Reading a nanobody interface with a myxobacterial carrier domain

The target is a carrier domain-containing protein from a Myxococcales bacterium, possibly just one domain of it: MNHTAEHIERLLLKEIADVCPELSASELRVDASLTADLGLDSLCLTSLFSMIKREIGAIELSSWFIRASNSGIDTIASLAEHLACAAQRRAA

The starting binder is a nanobody of 121 residues: EVQLVESGGGLVQPGGSLRLSCAASGRTISDYDMGWFRQAPGKGRELVASILSGKGVTYYPDSVEGRFTISRDNAKRMVYLQMNSLRAEDTAVYYCAADKEGLHADTVDYWGQGTQVTVSS

Here is the predicted structure of the unmutated complex.
Amino acid sequence: MNHTAEHIERLLLKEIADVCPELSASELRVDASLTADLGLDSLCLTSLFSMIKREIGAIELSSWFIRASNSGIDTIASLAEHLACAAQRRAA
Amino acid sequence: EVQLVESGGGLVQPGGSLRLSCAASGRTISDYDMGWFRQAPGKGRELVASILSGKGVTYYPDSVEGRFTISRDNAKRMVYLQMNSLRAEDTAVYYCAADKEGLHADTVDYWGQGTQVTVSS
């Protein structure tokens, strides 16, 4: 499947909504930080990263997550962009 | 099997509004991601609104954000698209679509036949 950043955003929204039942639809925005805005705990993050490996590919996420969360740019949109770029490199 | 039928298209002046409806038949749509794609002449189909199953998280591309609103009524098996502040570039055939994978042109399981929207002065 060809993964655009926009499609990956919708897949991420769908998975987070599923594994984090306490989050409302209005909180699930693409500009929301995974840690600062959504407050994802380690269980939710593990489930999310497992979905990413299953659906998009074995992309290294630990170093991205550490840098992005420390810089406050760990948003759904930023993650989707990272994944789209990584998926394109693998397909090429 | 789900069959999707769009209605509500037509001719409208720039700045105007239209409301599209999508009637689903065959089975319940509650576990489907639902959305609207549009296709202008000579172009591919592009997503303009989606509403996911479950919590009903909505998604809009920047080109329509703030102007279009999607909603669903699972009990009536209806999906709606309210289009406001219409522009000439919104002219296209609009298709209702359903899948379980967040809606991409390659993942759609069911397409409607389309309804024409024309924005012209």

The site centers on a target helix bearing His7, Glu9, Arg10, Leu13, Lys14 and Ala17, and extends to target Pro21, Leu23, Ala25, Leu28 and Val30. The binder meets it mainly through CDR2 and CDR3. Numbering is sequential along each chain, with no antibody scheme. All structures here are computed, and the binding outcomes are derived from them, not measured.

Trial 1. What happens with Leu52Trp in CDR2 and Leu103Ile in CDR3?

Prediction: The variant is far less likely to bind, by the model, and has no reliable pose. Binder Leu52 rests against target Leu13 and Lys14, and the Leu103 backbone hydrogen-bonds to target Arg10. Tryptophan may crowd the helix, or isoleucine's branching may strain the loop.

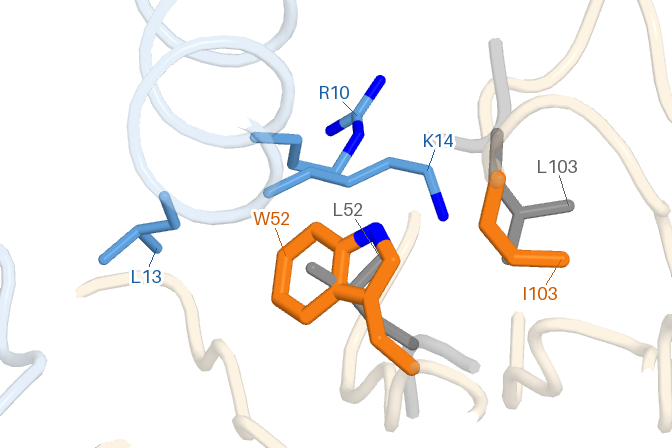
Leu52Trp and Leu103Ile beside target Arg10, Leu13 and Lys14, with old side chains gray, new ones orange and target residues blue. Dashes in these pictures mark polar contacts in a single prediction; the text goes by what most predictions agree on, which may be fewer bonds.

Trial 2. How do Glu101Arg and Gly102His fare in CDR3?

Prediction: Together they underperform in silico. The original residues use their backbones to hydrogen-bond to target His7 and Arg10, respectively. The variant's placement is uncertain, though added positive charge near target Arg10 and Lys14 could be unfavorable.

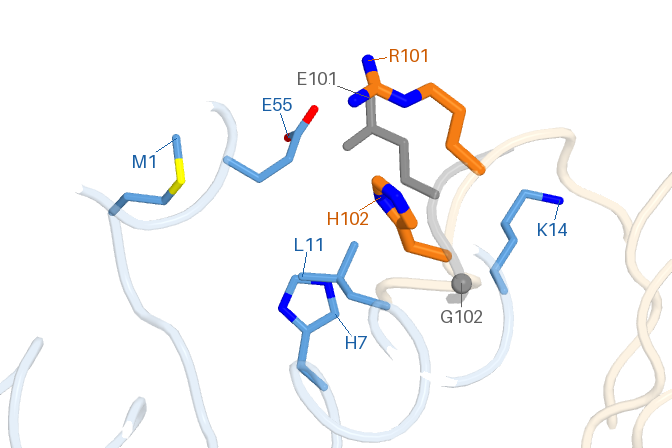
Glu101Arg and Gly102His with target His7, Leu11 and Lys14.

Trial 3. What about Ser50Thr in CDR2 with Leu103His?

Prediction: Predicted affinity is much lower. Binder Ser50 only grazes target Arg10, to which the Leu103 backbone bonds. With no dependable pose for the variant, the contacts leave this loss unexplained.

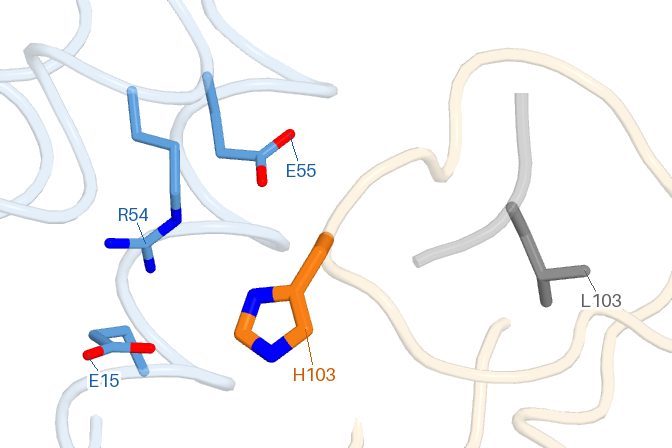
Leu103His, overlaid on the earlier pose, with target Glu15, Arg54 and Glu55.

Trial 4. What follows from Ser50Tyr and Tyr59Asp, both in CDR2?

Prediction: The pair is predicted to diminish binding sharply, and no convincing complex emerges. Binder Tyr59 hydrogen-bonds to target Glu9 and lies against Glu9, Arg10 and Val30. Aspartate would give up that broad surface and might repel Glu9, while tyrosine at binder position 50 might crowd Arg10.

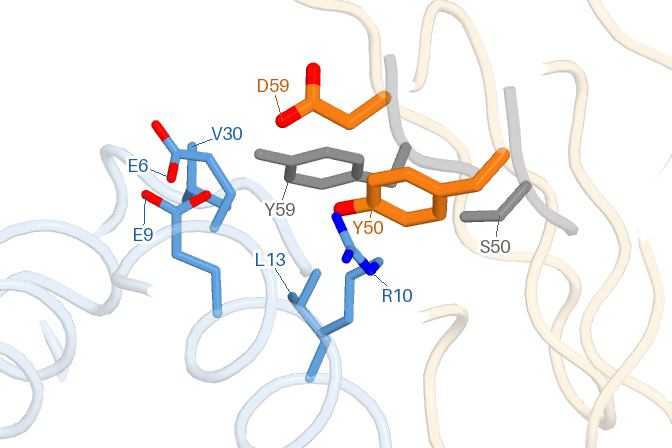
Ser50Tyr and Tyr59Asp near target Glu9, Arg10 and Val30.

Trial 5. How does the binder respond to Tyr59Phe and Glu101Tyr?

Prediction: It is predicted to bind far worse, with its position unresolved. Phenylalanine keeps the ring but lacks the hydroxyl for bonding to target Glu9. That may matter, but so may replacing binder Glu101, whose backbone bonds to target His7.

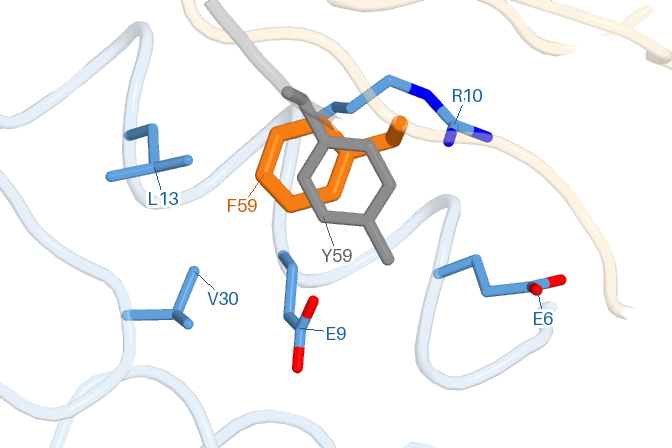
Tyr59Phe near target Glu9, Arg10 and Val30.

Trial 6. What does Leu52Trp do alongside His104Lys in CDR3?

Prediction: This variant underperforms badly in silico and finds no settled pose. Binder His104 leans on target His7, and lysine there might be repelled by target Arg10. Two losses now share Leu52Trp, which casts suspicion on its bulk without isolating it.

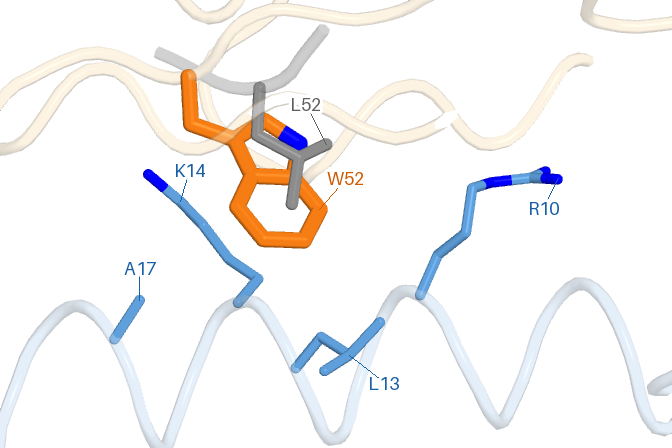
Leu52Trp beside target Arg10, Leu13, Lys14 and Ala17.

Trial 7. What is the effect of Lys55Ile alone, in CDR2?

Prediction: Binding is far less likely, by the model, which cannot place the variant reliably. Binder Lys55 hydrogen-bonds to the backbone of target Ala17, Pro21 and Leu23 and packs against Ala17, Leu23 and Leu28. A lysine's charged tip suits clustered backbone carbonyls, and isoleucine offers them nothing, so an anchor is probably lost.

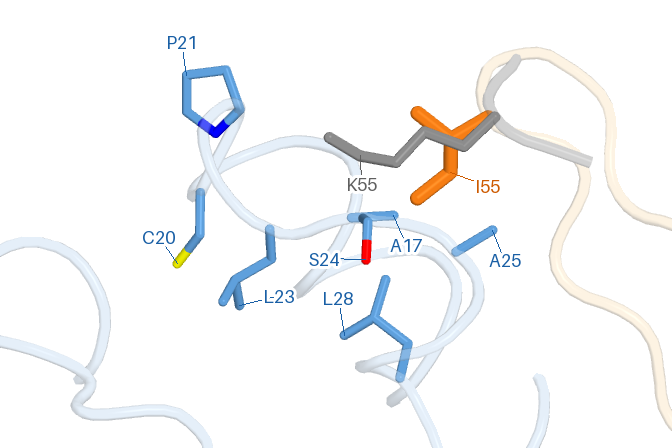
Lys55Ile, overlaid on the earlier pose, near target Ala17, Pro21 and Leu23.

Trial 8. And Val57Ile, also in CDR2?

Prediction: Predicted affinity is lower. Isoleucine touches the same target residues as valine, Leu13, Ala25 and Leu28, but binder Lys55 loses its bond to the target Ala17 backbone. The extra carbon may nudge the loop away from an already filled hydrophobic patch.

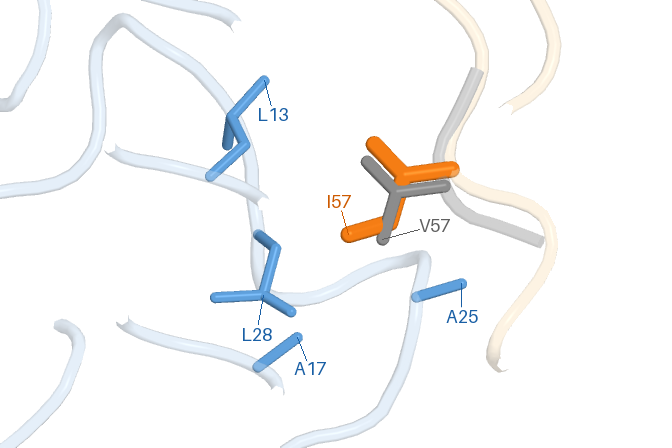
Val57Ile with target Leu13, Ala17, Ala25 and Leu28.

Trial 9. What comes of Ser53Gly in CDR2 with His104Asp?

Prediction: The pair is predicted to boost binding, and it enters the working design. Glycine gives up serine's hydrogen bond to target Lys14, but the backbone of binder Lys100 gains one, and binder Leu52 now touches target Arg10. Asp104 stays against target His7. Its negative charge may suit this basic surface, though neither replacement can be credited separately.

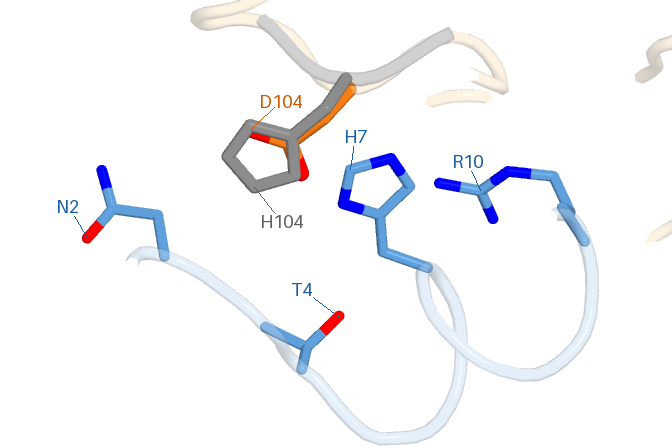
His104Asp near target Asn2, His7 and Arg10.

Trial 10. How do Val57Phe and Gly102Gln compare with the working design?

Prediction: They are predicted to bind much worse, without a trustworthy pose. Binder Val57 sits on target Leu13, Ala25 and Leu28, where even isoleucine was unfavorable, so phenylalanine may be too large. Glutamine could also disturb the backbone bond from binder position 102 to target Arg10.

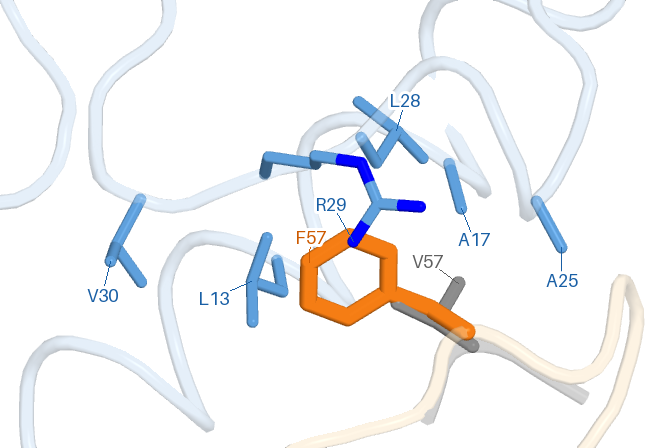
Val57Phe, overlaid on the earlier pose, near target Leu13, Ala25 and Leu28.

Trial 11. What does Gly102Tyr do by itself?

Prediction: It outperforms the working design in silico and is carried forward. Glycine offered only a backbone bond to target Arg10. Tyrosine keeps it, spreads across target His7, Arg10, Leu11, Lys14 and Glu15, and hydrogen-bonds to Glu15. Binder Asp104 gains a hydrogen bond to His7 and a salt bridge with Arg10, while binder Glu101 loses its backbone bond to His7. The ring probably helps by covering the nonpolar stretches of these side chains.

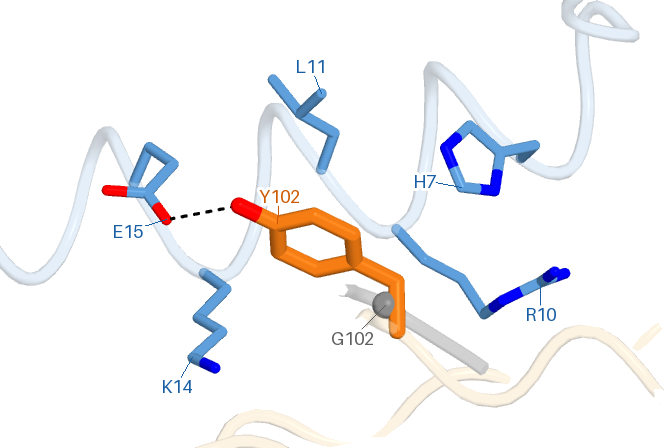
Gly102Tyr with target His7, Arg10, Leu11, Lys14 and Glu15.

Trial 12. Where do Tyr102Arg and Leu103Tyr lead?

Prediction: Predicted affinity falls steeply, and the pose becomes uncertain. Arginine removes the ring from the target helix and would put positive charge near target Arg10 and Lys14. Binder Leu103 only brushes Arg10 at this stage, so its share is harder to judge.

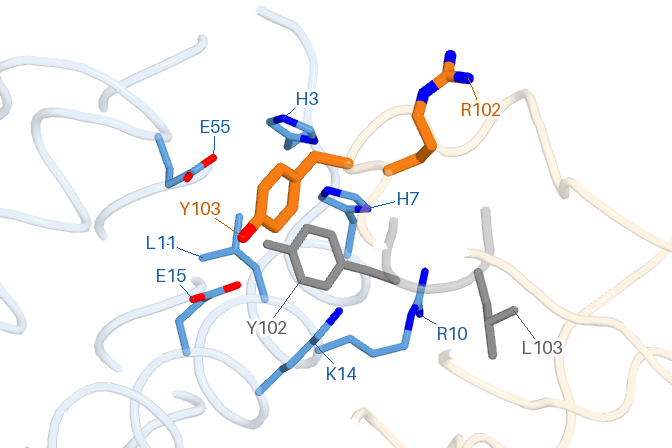
Tyr102Arg and Leu103Tyr, overlaid on the earlier pose, near target His7, Arg10, Lys14 and Glu15.

Trial 13. What if the residues trade places, with Tyr102Asp and Asp104Tyr?

Prediction: The swap is much less likely to bind, by the model. Asp102 touches and hydrogen-bonds to only target His7. Tyr104 rests on target Met1 and His7, without aspartate's bonds to His7 and Arg10. A new backbone bond from binder Glu101 to target Lys14 apparently cannot compensate, suggesting that ring and charge each need their own place.

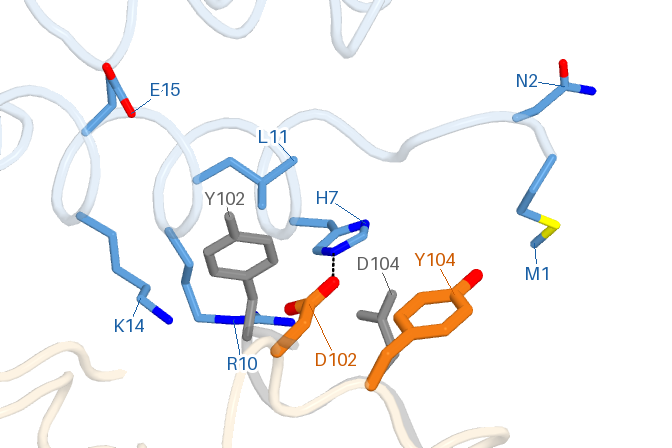
Tyr102Asp and Asp104Tyr with target Met1, His7, Arg10 and Lys14.

Trial 14. How does Tyr59Lys fare?

Prediction: It is predicted to diminish binding greatly. Lysine keeps tyrosine's contacts with target Glu9, Arg10, Leu13 and Val30 and forms a salt bridge with Glu9. However, its charge sits close to Arg10, and binder Asp104 loses its bonds to target His7 and Arg10. Repulsion may unsettle that arginine and outweigh the new salt bridge.

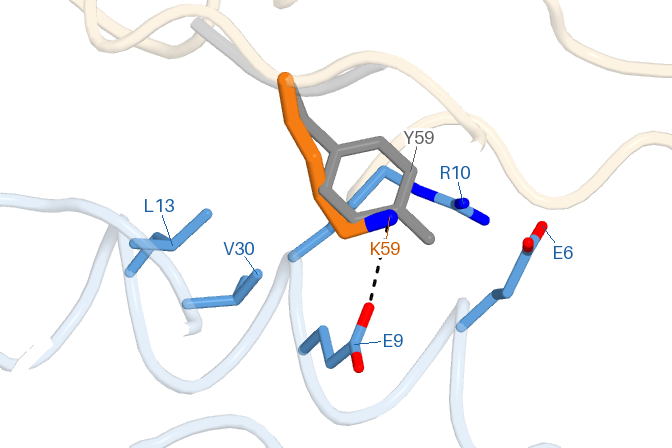
Tyr59Lys near target Glu9, Arg10, Leu13 and Val30.

Trial 15. What happens with Gly54Pro in CDR2 and Tyr59Trp?

Prediction: This variant is predicted to bind better and becomes the working design. Tryptophan retains a hydrogen bond to target Glu9 and packs against Glu6, Arg10 and Leu13, gaining Glu6 and leaving Val30. Like tyrosine, it is an uncharged aromatic donor. Neither glycine nor proline at binder position 54 makes lasting target contact, but proline may stiffen the loop, so either replacement could contribute.

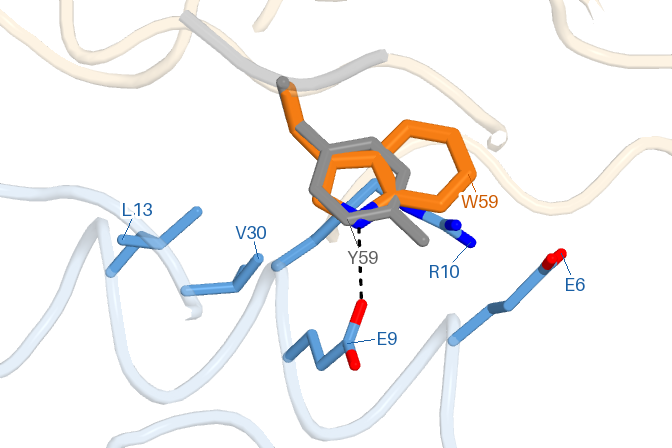
Tyr59Trp with target Glu6, Glu9, Arg10 and Leu13.

Trial 16. What is the result of Ser50Lys with Lys55Arg?

Prediction: The pair underperforms heavily in silico, with no credible pose. Arginine keeps the charge of binder Lys55, but its wider tip may not fit the backbone of target Ala17, Pro21 and Leu23. Lysine at binder position 50 could also repel target Arg10, which serine hardly touches.

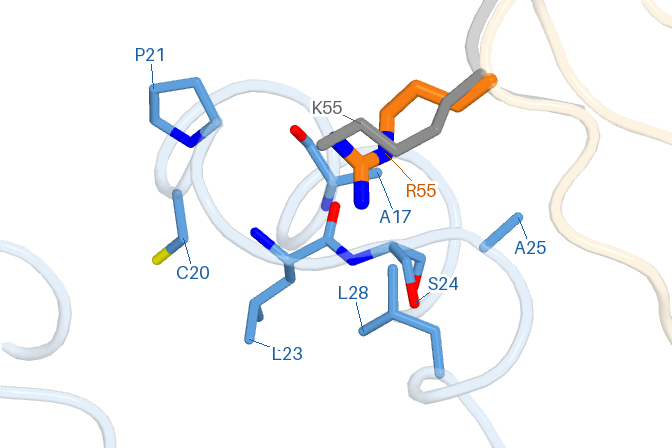
Lys55Arg, overlaid on the earlier pose, near target Ala17, Pro21 and Leu23.

The best design overall comes from trial 15 and carries Ser53Gly, Gly54Pro, Tyr59Trp, Gly102Tyr and His104Asp. It is predicted to bind far better than the start, with a confidently modelled interface.

Its sequence is: EVQLVESGGGLVQPGGSLRLSCAASGRTISDYDMGWFRQAPGKGRELVASILGPKGVTWYPDSVEGRFTISRDNAKRMVYLQMNSLRAEDTAVYYCAADKEYLDADTVDYWGQGTQVTVSS

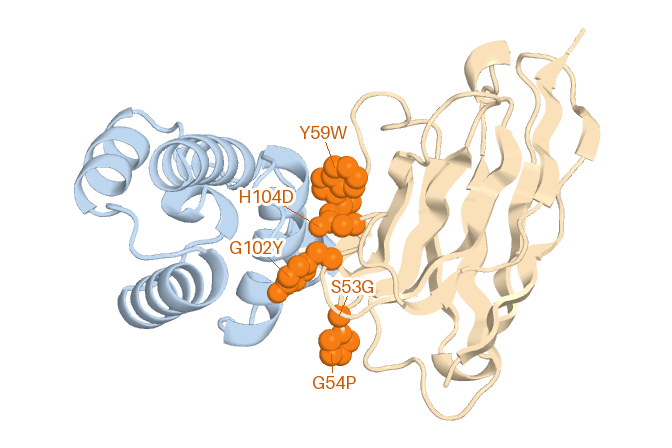
The whole final complex, with the target pale blue, the binder pale orange and side chains that differ from the start as orange spheres.

For this target, the predictions favor aromatic side chains that also donate hydrogen bonds: binder Tyr102 lying along the helix and bonding to target Glu15, and binder Trp59 bonding to target Glu9. They favor acidic partners for the helix's basic residues, with binder Asp104 at target Arg10 and binder Asp33, in CDR1, at target Lys14, although neither is tested alone. Binder Lys55 supplies the charged tip for the backbone of target Ala17, Pro21 and Leu23, and compact Val57 suits target Leu13, Ala25 and Leu28. Binder Leu47 and Leu52 add hydrophobic packing on target Arg10, to which the backbones of binder positions 102 and 103 bond.

The predictions disfavor a hydrophobic replacement at binder position 55, extra bulk at 57 and lysine at 59. Paired replacements suggest, less firmly, avoiding tryptophan at 52, larger residues at 50, loss of the ring at 102 and further positive charge near target Arg10.